# Side-chain substitutions in a minibinder against a bacterial SRPBCC family protein

A helical aspartate stood out at the modelled binding site of the target, a bacterial SRPBCC family protein, placing a negative charge near hydrophobic strands and asparagine-bearing loops. All structures and binding outcomes were computed rather than measured.

Target sequence: MKKRRCISLGFGLLLLLFIQTKAQTVNTTKMALPAQTLSITVLRPADDVYAFLSVPSNFGVWANGFGSNLEPAGTPDTWRFKMANGNSATARFTPSNPFRIADHYVYPGNGQEVYVPMRVVANGEGSEVLFTLFRQPDMTDDMLATDRATVLKDLARLKAVLEQRR

Starting 80-residue binder: MRFYLLYFQIEQLIKATAGLSDDLGGGVTREAFDEAVDEAFRYLRSLTEGEYARFFRDLAADASTFDEVRDFVRRKLAAQ

Computed backbone of the complex, before any changes:
């Protein structure tokens, strides 16, 4: 992965921390990142699926990389985990809500924020679980394809876990 | 976990191991740094999550300069 210093994100965030005028901080040439919304059908009612996803400690059951290292970090919505390189990161989860929004934000360090939009949509007696994947500016095609494949594997694991439950 | 977080972990470790700042320094070009990260990523994507931690420990133990980081990663790739 190429380090772009996250200039596009870092510039925007840093300028917003101090901004003097809108003209200096608003970069209208800054486009939306390319995005894909991935989904998987889970044959369980949407409220049941969302009840599982709205509990942060359940992410370790299905989402690769959280494992047994995910632990509370002060507030109910903020959790800490250790990455494979030994560094700590935090994840901030959206509080339980009536709209079945399960977004979370990962903070791996150095001021970076990785936004992970997730939500549950009813589909008859079942559900669609949605996951929006953003192409970060420094991702090659191979990196994006690998990330997409990993997310699809995680969603398949989520489906399997939820459909095995009573 | 998002595979993009693996790239952050690689970048963090290479910088820490080689004593680099966010602006790099030490005569290390952005192009060379990005190449080293990409080479490490190519090696790691063939491994299990438990093997990531071993790779990171071994890199930090065996290298202390950017050139040594590049050599370590290239040796691992060549051995595959």
């Amino acid at each position: 992965m190429k380090k772009r210093r996250c200039i596009s994100l870092g510039f925007g965030l840093l300028l917003l921390l101090f901004i003097q005028t809108k003209a200096q901080t608003v970069n209208t040439t800054k486009m939306a990142l390319p995005a894909q919304t991935l989904s998987i059908t889970v044959l369980r009612p949407a409220d049941d699926v969302y009840a599982f996803l709205s509990v942060p400690s359940n992410f370790g059951v299905w989402a690769n990389g959280f494992g047994s290292n995910l632990e509370p970090a002060g507030t109910p919505d903020t959790w800490r985990f250790k990455m494979a390189n030994g560094n700590s990161a935090t994840a901030r989860f959206t509080p339980s809500n009536p709209f079945r929004i399960a977004d979370h934000y990962v903070y791996p360090g150095n001021g970076q924020e990785v936004y992970v939009p997730m939500r549950v949509v009813a589909n008859g007696e079942g559900s669609e679980v949605l996951f929006t994947l953003f192409r970060q500016p420094d991702m090659t095609d191979d990196m994006l394809a690998t990330d997409r494949a990993t997310v699809l594997k995680d969603l398949a694991r989520l489906k399997a876990v939820l459909e095995q439950r009573r | 976990m998002r595979f993009y977080l693996l790239y952050f972990q690689i970048e963090q470790l290479i910088k820490a191991t080689a004593g680099l700042s966010d602006d790099l320094g030490g005569g290390v070009t952005r192009e060379a740094f990005d190449e080293a990260v990409d080479e490490a990523f190519r090696y790691l994507r063939s491994l299990t999550e438990g093997e990531y931690a071993r790779f990171f420990r071994d890199l930090a133990a065996d290298a202390s300069t950017f050139d040594e980081v590049r050599d370590f990663v290239r040796r691992k790739l060549a051995a595959q």

That aspartate, Asp147, formed a salt bridge with binder Arg2. The binder's first helix lay against target Val106, Pro108 and Val114, its second met target Met143 and Thr146, and its third reached target Ala84 and Asn85.

## Asp34Asn

When Asp34Asn was applied, binding was predicted to weaken. Binder Asp34, in helix 2, had no steady target contact, and the mutant could not be placed reliably, so contacts left the loss unexplained.

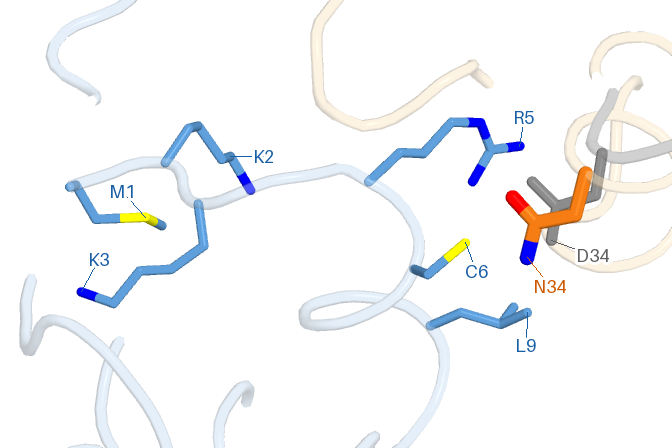
Asp34Asn with target Met1, Lys2 and Lys3; the old side chain is gray, the new one orange and target residues blue. Dashes in these pictures mark polar contacts in a single prediction; the discussion ignores those that don't recur across predictions.

## Phe3Tyr + Phe8Asn

With Phe3Tyr + Phe8Asn included, the binder was expected to underperform the running best. In helix 1, Phe3 had rested on target Thr146, and Phe8 on target Pro108, Gln112 and Val114. Added polarity may have disturbed this packing, but no dependable pose emerged.

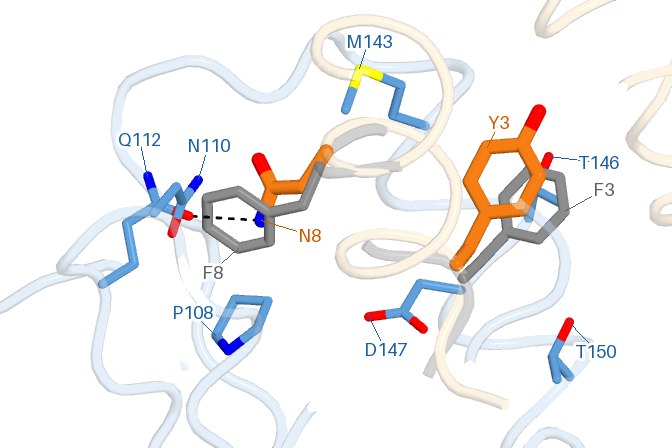
Phe3Tyr + Phe8Asn with target Pro108, Gln112, Thr146 and Asp147.

## Asp34Leu

Introduced into the binder, Asp34Leu compromised predicted affinity and left its placement uncertain. Since amide and hydrocarbon both fared worse, the aspartate's charge may have mattered indirectly.

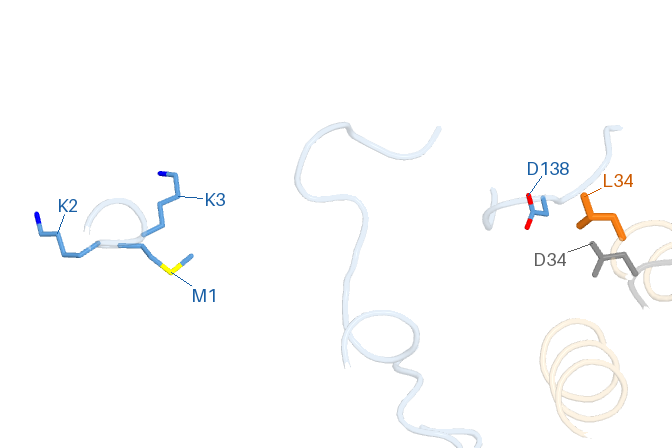
Asp34Leu with target Met1, Lys2, Lys3 and Asp138.

## Phe3Tyr + Phe8Trp

Applying Phe3Tyr + Phe8Trp weakened modelled binding, with no trustworthy pose. Tryptophan might have crowded target Pro108, although Tyr3, shared with the earlier pair, could equally have been responsible.

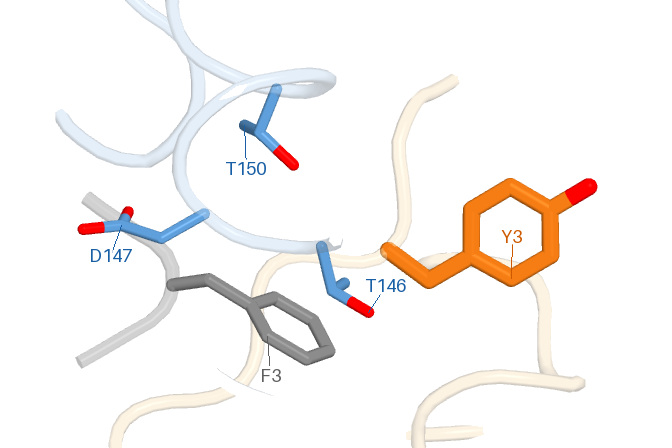
Phe3Tyr, laid onto the earlier design's pose, with target Thr146, Asp147 and Thr150.

## Tyr4Val

With Tyr4Val, the binder was predicted to trail the running best. This helix 1 tyrosine had lain against target Val114, Gln136 and Met139. Valine was probably too short to span them, though its own contacts remained unresolved.

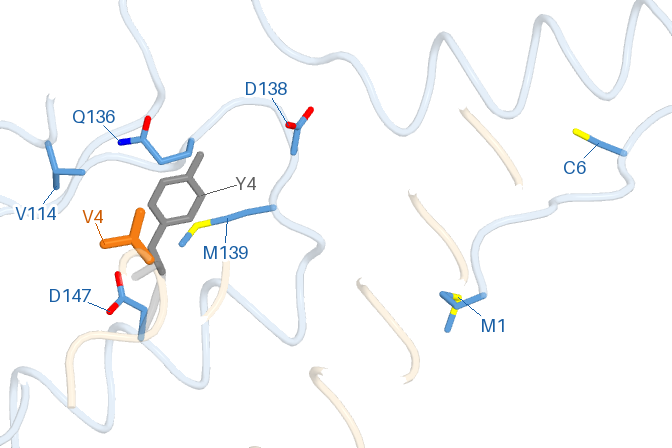
Tyr4Val with target Val114, Gln136, Asp138 and Met139.

## Phe8Ile + Leu13Ser

Phe8Ile + Leu13Ser greatly improved predicted affinity and was carried forward. Binder Ile8 kept target Pro108 and exchanged Gln112 and Val114 for Asn110. Further along helix 1, Ser13 hydrogen-bonded to target Asn85, where leucine had made no lasting contact. Binder Tyr4 also gained hydrogen bonds to target Gln112 and Asp138, perhaps using room the phenyl ring had vacated. Neither substitution was tested alone.

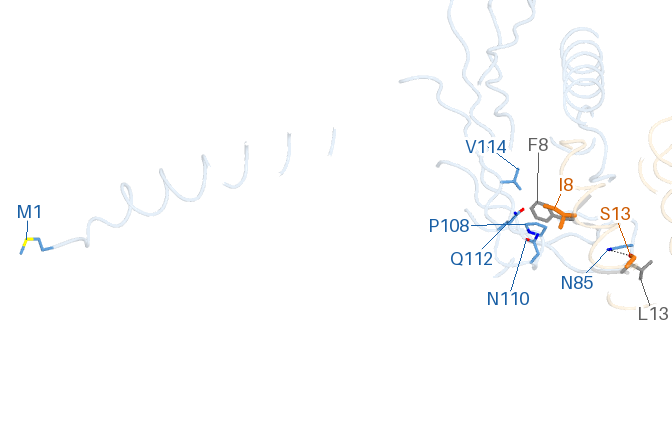
Phe8Ile + Leu13Ser with target Asn85, Pro108, Asn110 and Gln112.

## Phe3Gln + Tyr52Arg

When Phe3Gln + Tyr52Arg was applied, computed binding strengthened, giving a new running best. Binder Gln3 retained the contacts with target Thr146 and Asp147 and added a hydrogen bond to Thr150. In helix 3, Arg52 only grazed target Ala84, against which tyrosine had packed. An amide plausibly suited the polar target helix, but the contributions could not be separated.

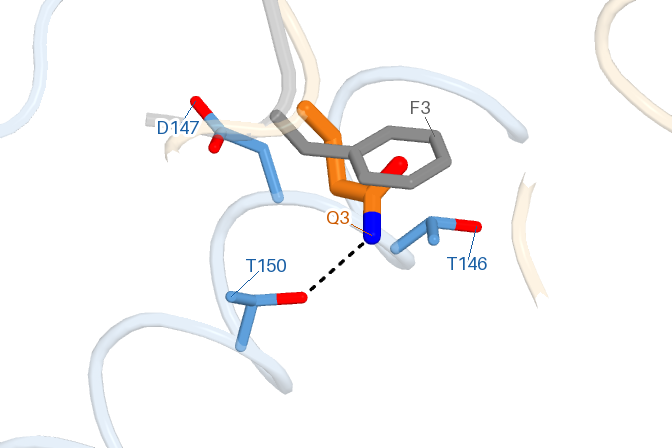
Phe3Gln with target Thr146, Asp147 and Thr150.

## Gln9Val + Arg45Tyr

With Gln9Val + Arg45Tyr, predicted binding fell far below the running best. Gln9, in helix 1, had hydrogen-bonded to the target backbone at Ala84 and Asn85, while Arg45, in helix 2, had formed a salt bridge with target Asp142. The replacements lacked the chemistry for those interactions, and the mutant found no convincing pose.

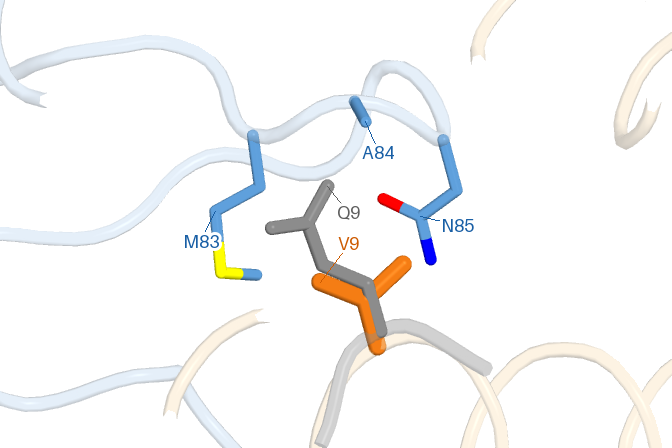
Gln9Val with target Met83, Ala84 and Asn85.

## Gln3Arg

Introduced alone, Gln3Arg severely compromised modelled affinity. Binder Arg3 still touched target Thr146 and Asp147 but lacked the Thr150 hydrogen bond, and binder Arg2 lost its salt bridge. The adjacent positive charges may have interfered with each other.

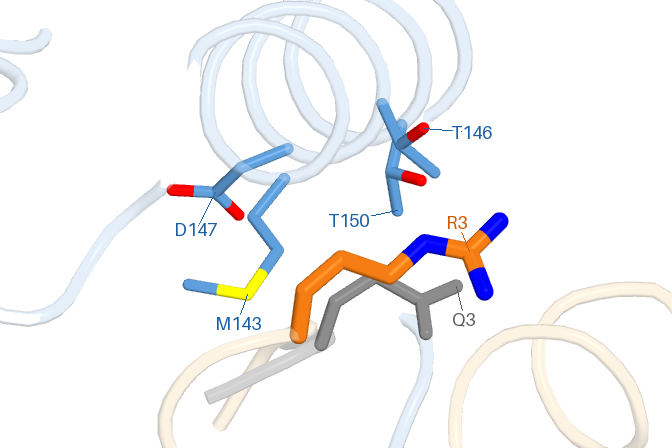
Gln3Arg with target Thr146, Asp147 and Thr150.

## Gln3Asn + Arg45Gln

Applying Gln3Asn + Arg45Gln sharply weakened predicted binding. The binder's shorter Asn3 bonded to the backbone of target Thr146 instead of reaching Thr150, and its neutral Gln45 gave up the salt bridge to target Asp142. Binder Met1 also lost its backbone bond to target Asn64, suggesting a wider disturbance.

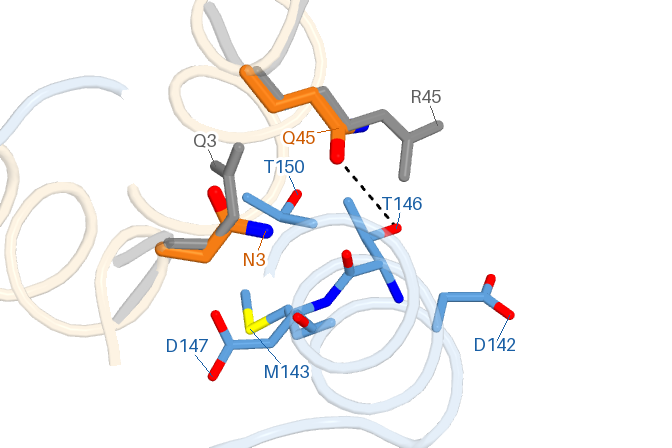
Gln3Asn + Arg45Gln with target Asp142, Thr146, Asp147 and Thr150.

## Asp38Pro

With Asp38Pro, the binder was expected to track the running best closely, and the substitution was not kept. Proline, in helix 2, packed against target Met143, which aspartate had only brushed. Helical strain may have offset that contact.

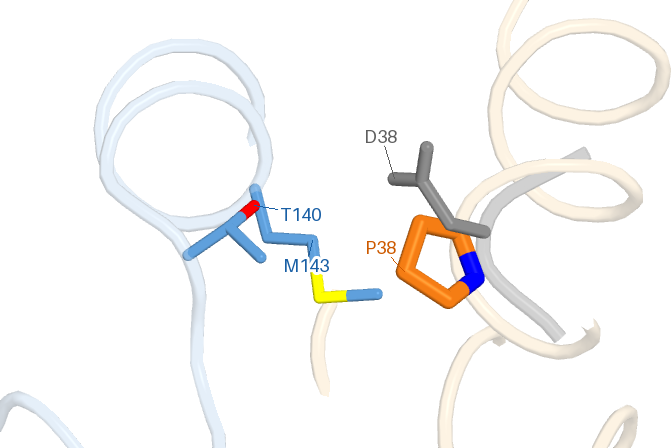
Asp38Pro with target Thr140 and Met143.

## Gln9Glu

Gln9Glu lowered computed affinity. Contacts with target Met83, Ala84 and Asn85 persisted and so offered little explanation. Burying a charge against this loop may have cost more than burying an amide.

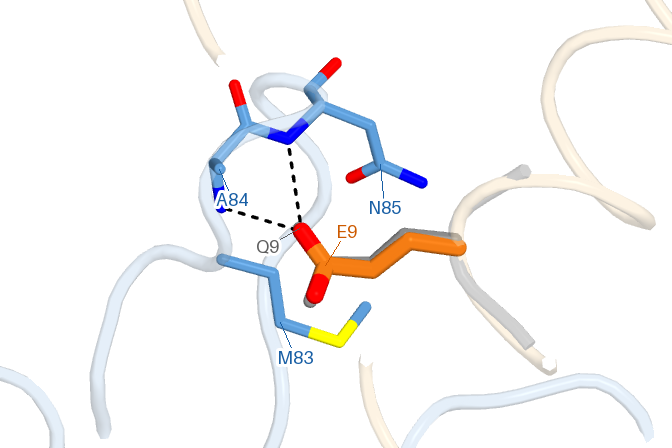
Gln9Glu with target Met83, Ala84 and Asn85.

## Arg2Glu + Tyr4Lys

When Arg2Glu + Tyr4Lys was applied, modelled binding weakened greatly. The binder adopted a different pose, with Glu2 against target Arg165 and Lys4 scarcely reaching target Arg166. Charge reversal beside target Asp147 and loss of the tyrosine ring could each have undermined the original arrangement.

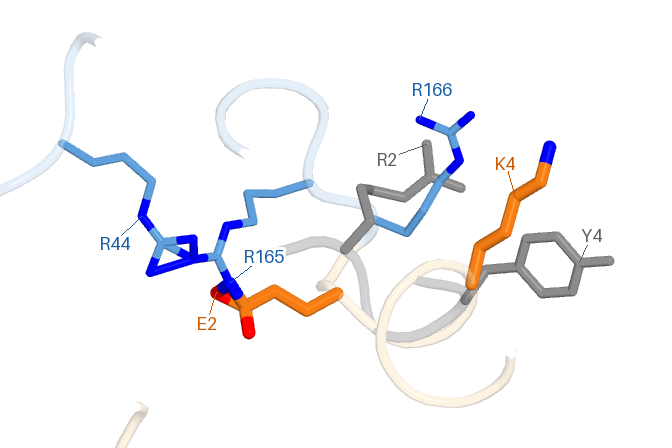
Arg2Glu + Tyr4Lys, with the old binder laid onto the new pose, beside target Arg44, Arg165 and Arg166.

## Phe41Tyr + Phe56Gln

Carrying Phe41Tyr + Phe56Gln, the binder was predicted to lag far behind the running best. Phe41, in helix 2, had covered target Met143 and Thr146, and Phe56, in helix 3, target Ala84 and Asn85. Either patch may have disfavored added polarity, but the mutant could not be positioned with confidence.

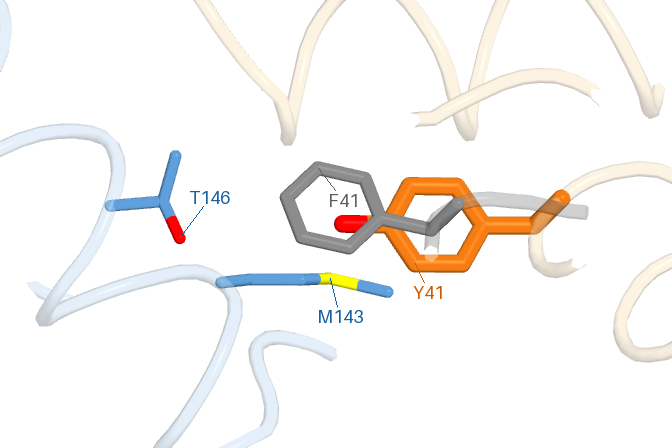
Phe41Tyr with target Met143 and Thr146.

## Arg2Asn

Introduced into the binder's N-terminal loop, Arg2Asn reduced predicted affinity. Asparagine bonded to the backbone of target Asn64, which binder Met1 released. This apparently did not replace arginine's salt bridge to target Asp147 and packing against Phe131.

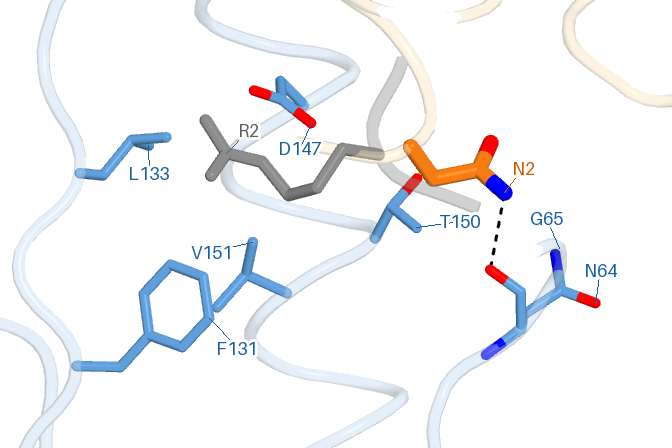
Arg2Asn with target Asn64, Phe131 and Asp147.

## Arg2Lys

Applying Arg2Lys weakened computed binding. Lysine turned toward target Ala63 and Asn64 and paired with Asp154 instead of Asp147, while binder Met1 again lost its bond to target Asn64. Positive charge alone seemed insufficient.

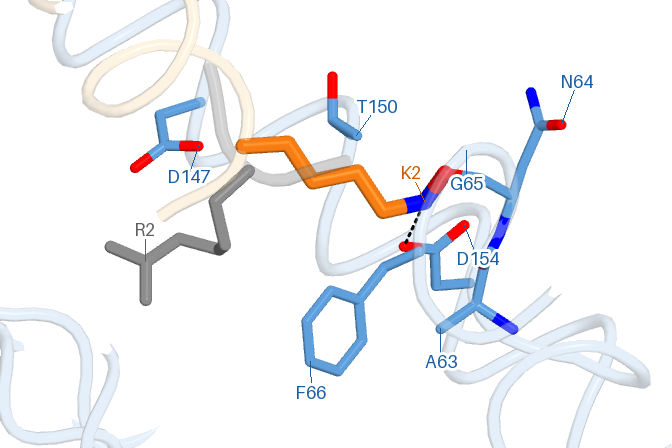
Arg2Lys with target Ala63, Asn64, Asp147 and Asp154.

## Arg2His + Phe56Tyr

With Arg2His + Phe56Tyr, predicted binding roughly matched the running best, which was retained. Binder His2 lacked the salt bridge but nestled against target Phe66, His104 and Val116, hydrogen-bonding to His104, which may have compensated. Binder Tyr56 preserved the packing on target Ala84 and Asn85.

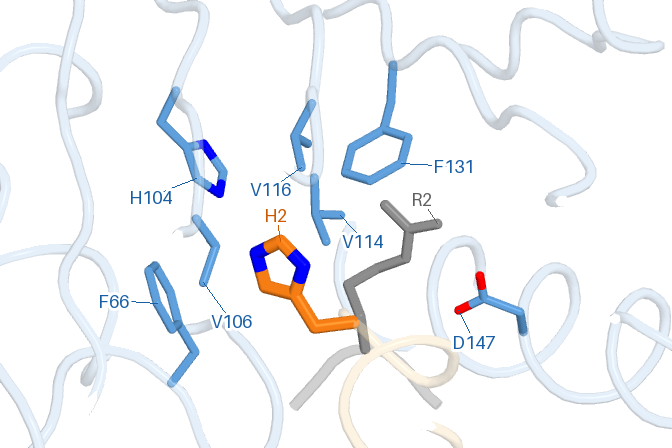
Arg2His with target Phe66, His104, Val116 and Asp147.

## Phe41Trp

Phe41Trp improved predicted affinity and was kept. The larger ring held target Met143 and Thr146 and extended to Asp142. Broader coverage apparently outweighed losses elsewhere, including the hydrogen bond from binder Gln3 to target Thr150.

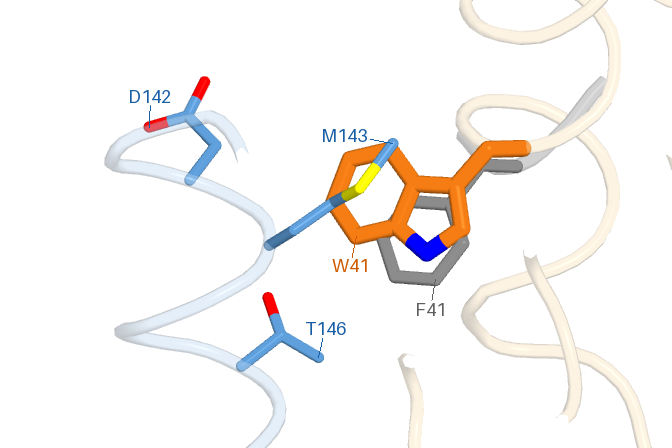
Phe41Trp with target Asp142, Met143 and Thr146.

## Phe3Gln + Phe8Ile + Leu13Ser + Phe41Trp + Tyr52Arg

The best design overall combined these substitutions, had a confidently modelled interface, and was predicted to bind far better than the start.

Final sequence: MRQYLLYIQIEQSIKATAGLSDDLGGGVTREAFDEAVDEAWRYLRSLTEGERARFFRDLAADASTFDEVRDFVRRKLAAQ

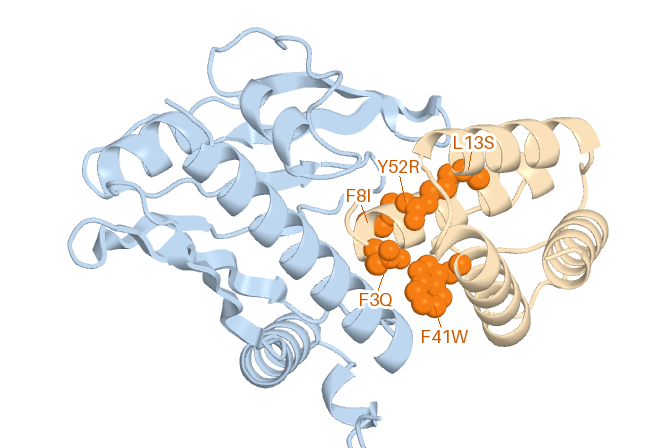
The final complex, with the target pale blue, the binder pale orange and side chains differing from the start as orange spheres.

The predictions favored an interface built around the binder's N-terminus and first helix. Binder Arg2 paired with target Asp147, with histidine a possible alternative, and the neutral Gln3 lay along the same target helix. An aromatic Tyr4 and aliphatic Leu5 and Ile8 covered the target surface around Pro108 and Val114, while the binder's uncharged Gln9, Gln12 and Ser13 hydrogen-bonded to target Asn85. The other helices contributed aromatic rings, preferably tryptophan at position 41 against target Met143, and phenylalanine or perhaps tyrosine at 56 against target Ala84.

Single substitutions argued against lysine or asparagine at binder position 2, arginine at 3, valine at 4, glutamate at 9, and asparagine or leucine at 34. Replacing binder Arg45, placing tyrosine at 3 or removing the ring at 56 also appeared unfavorable, although that evidence came only from paired substitutions.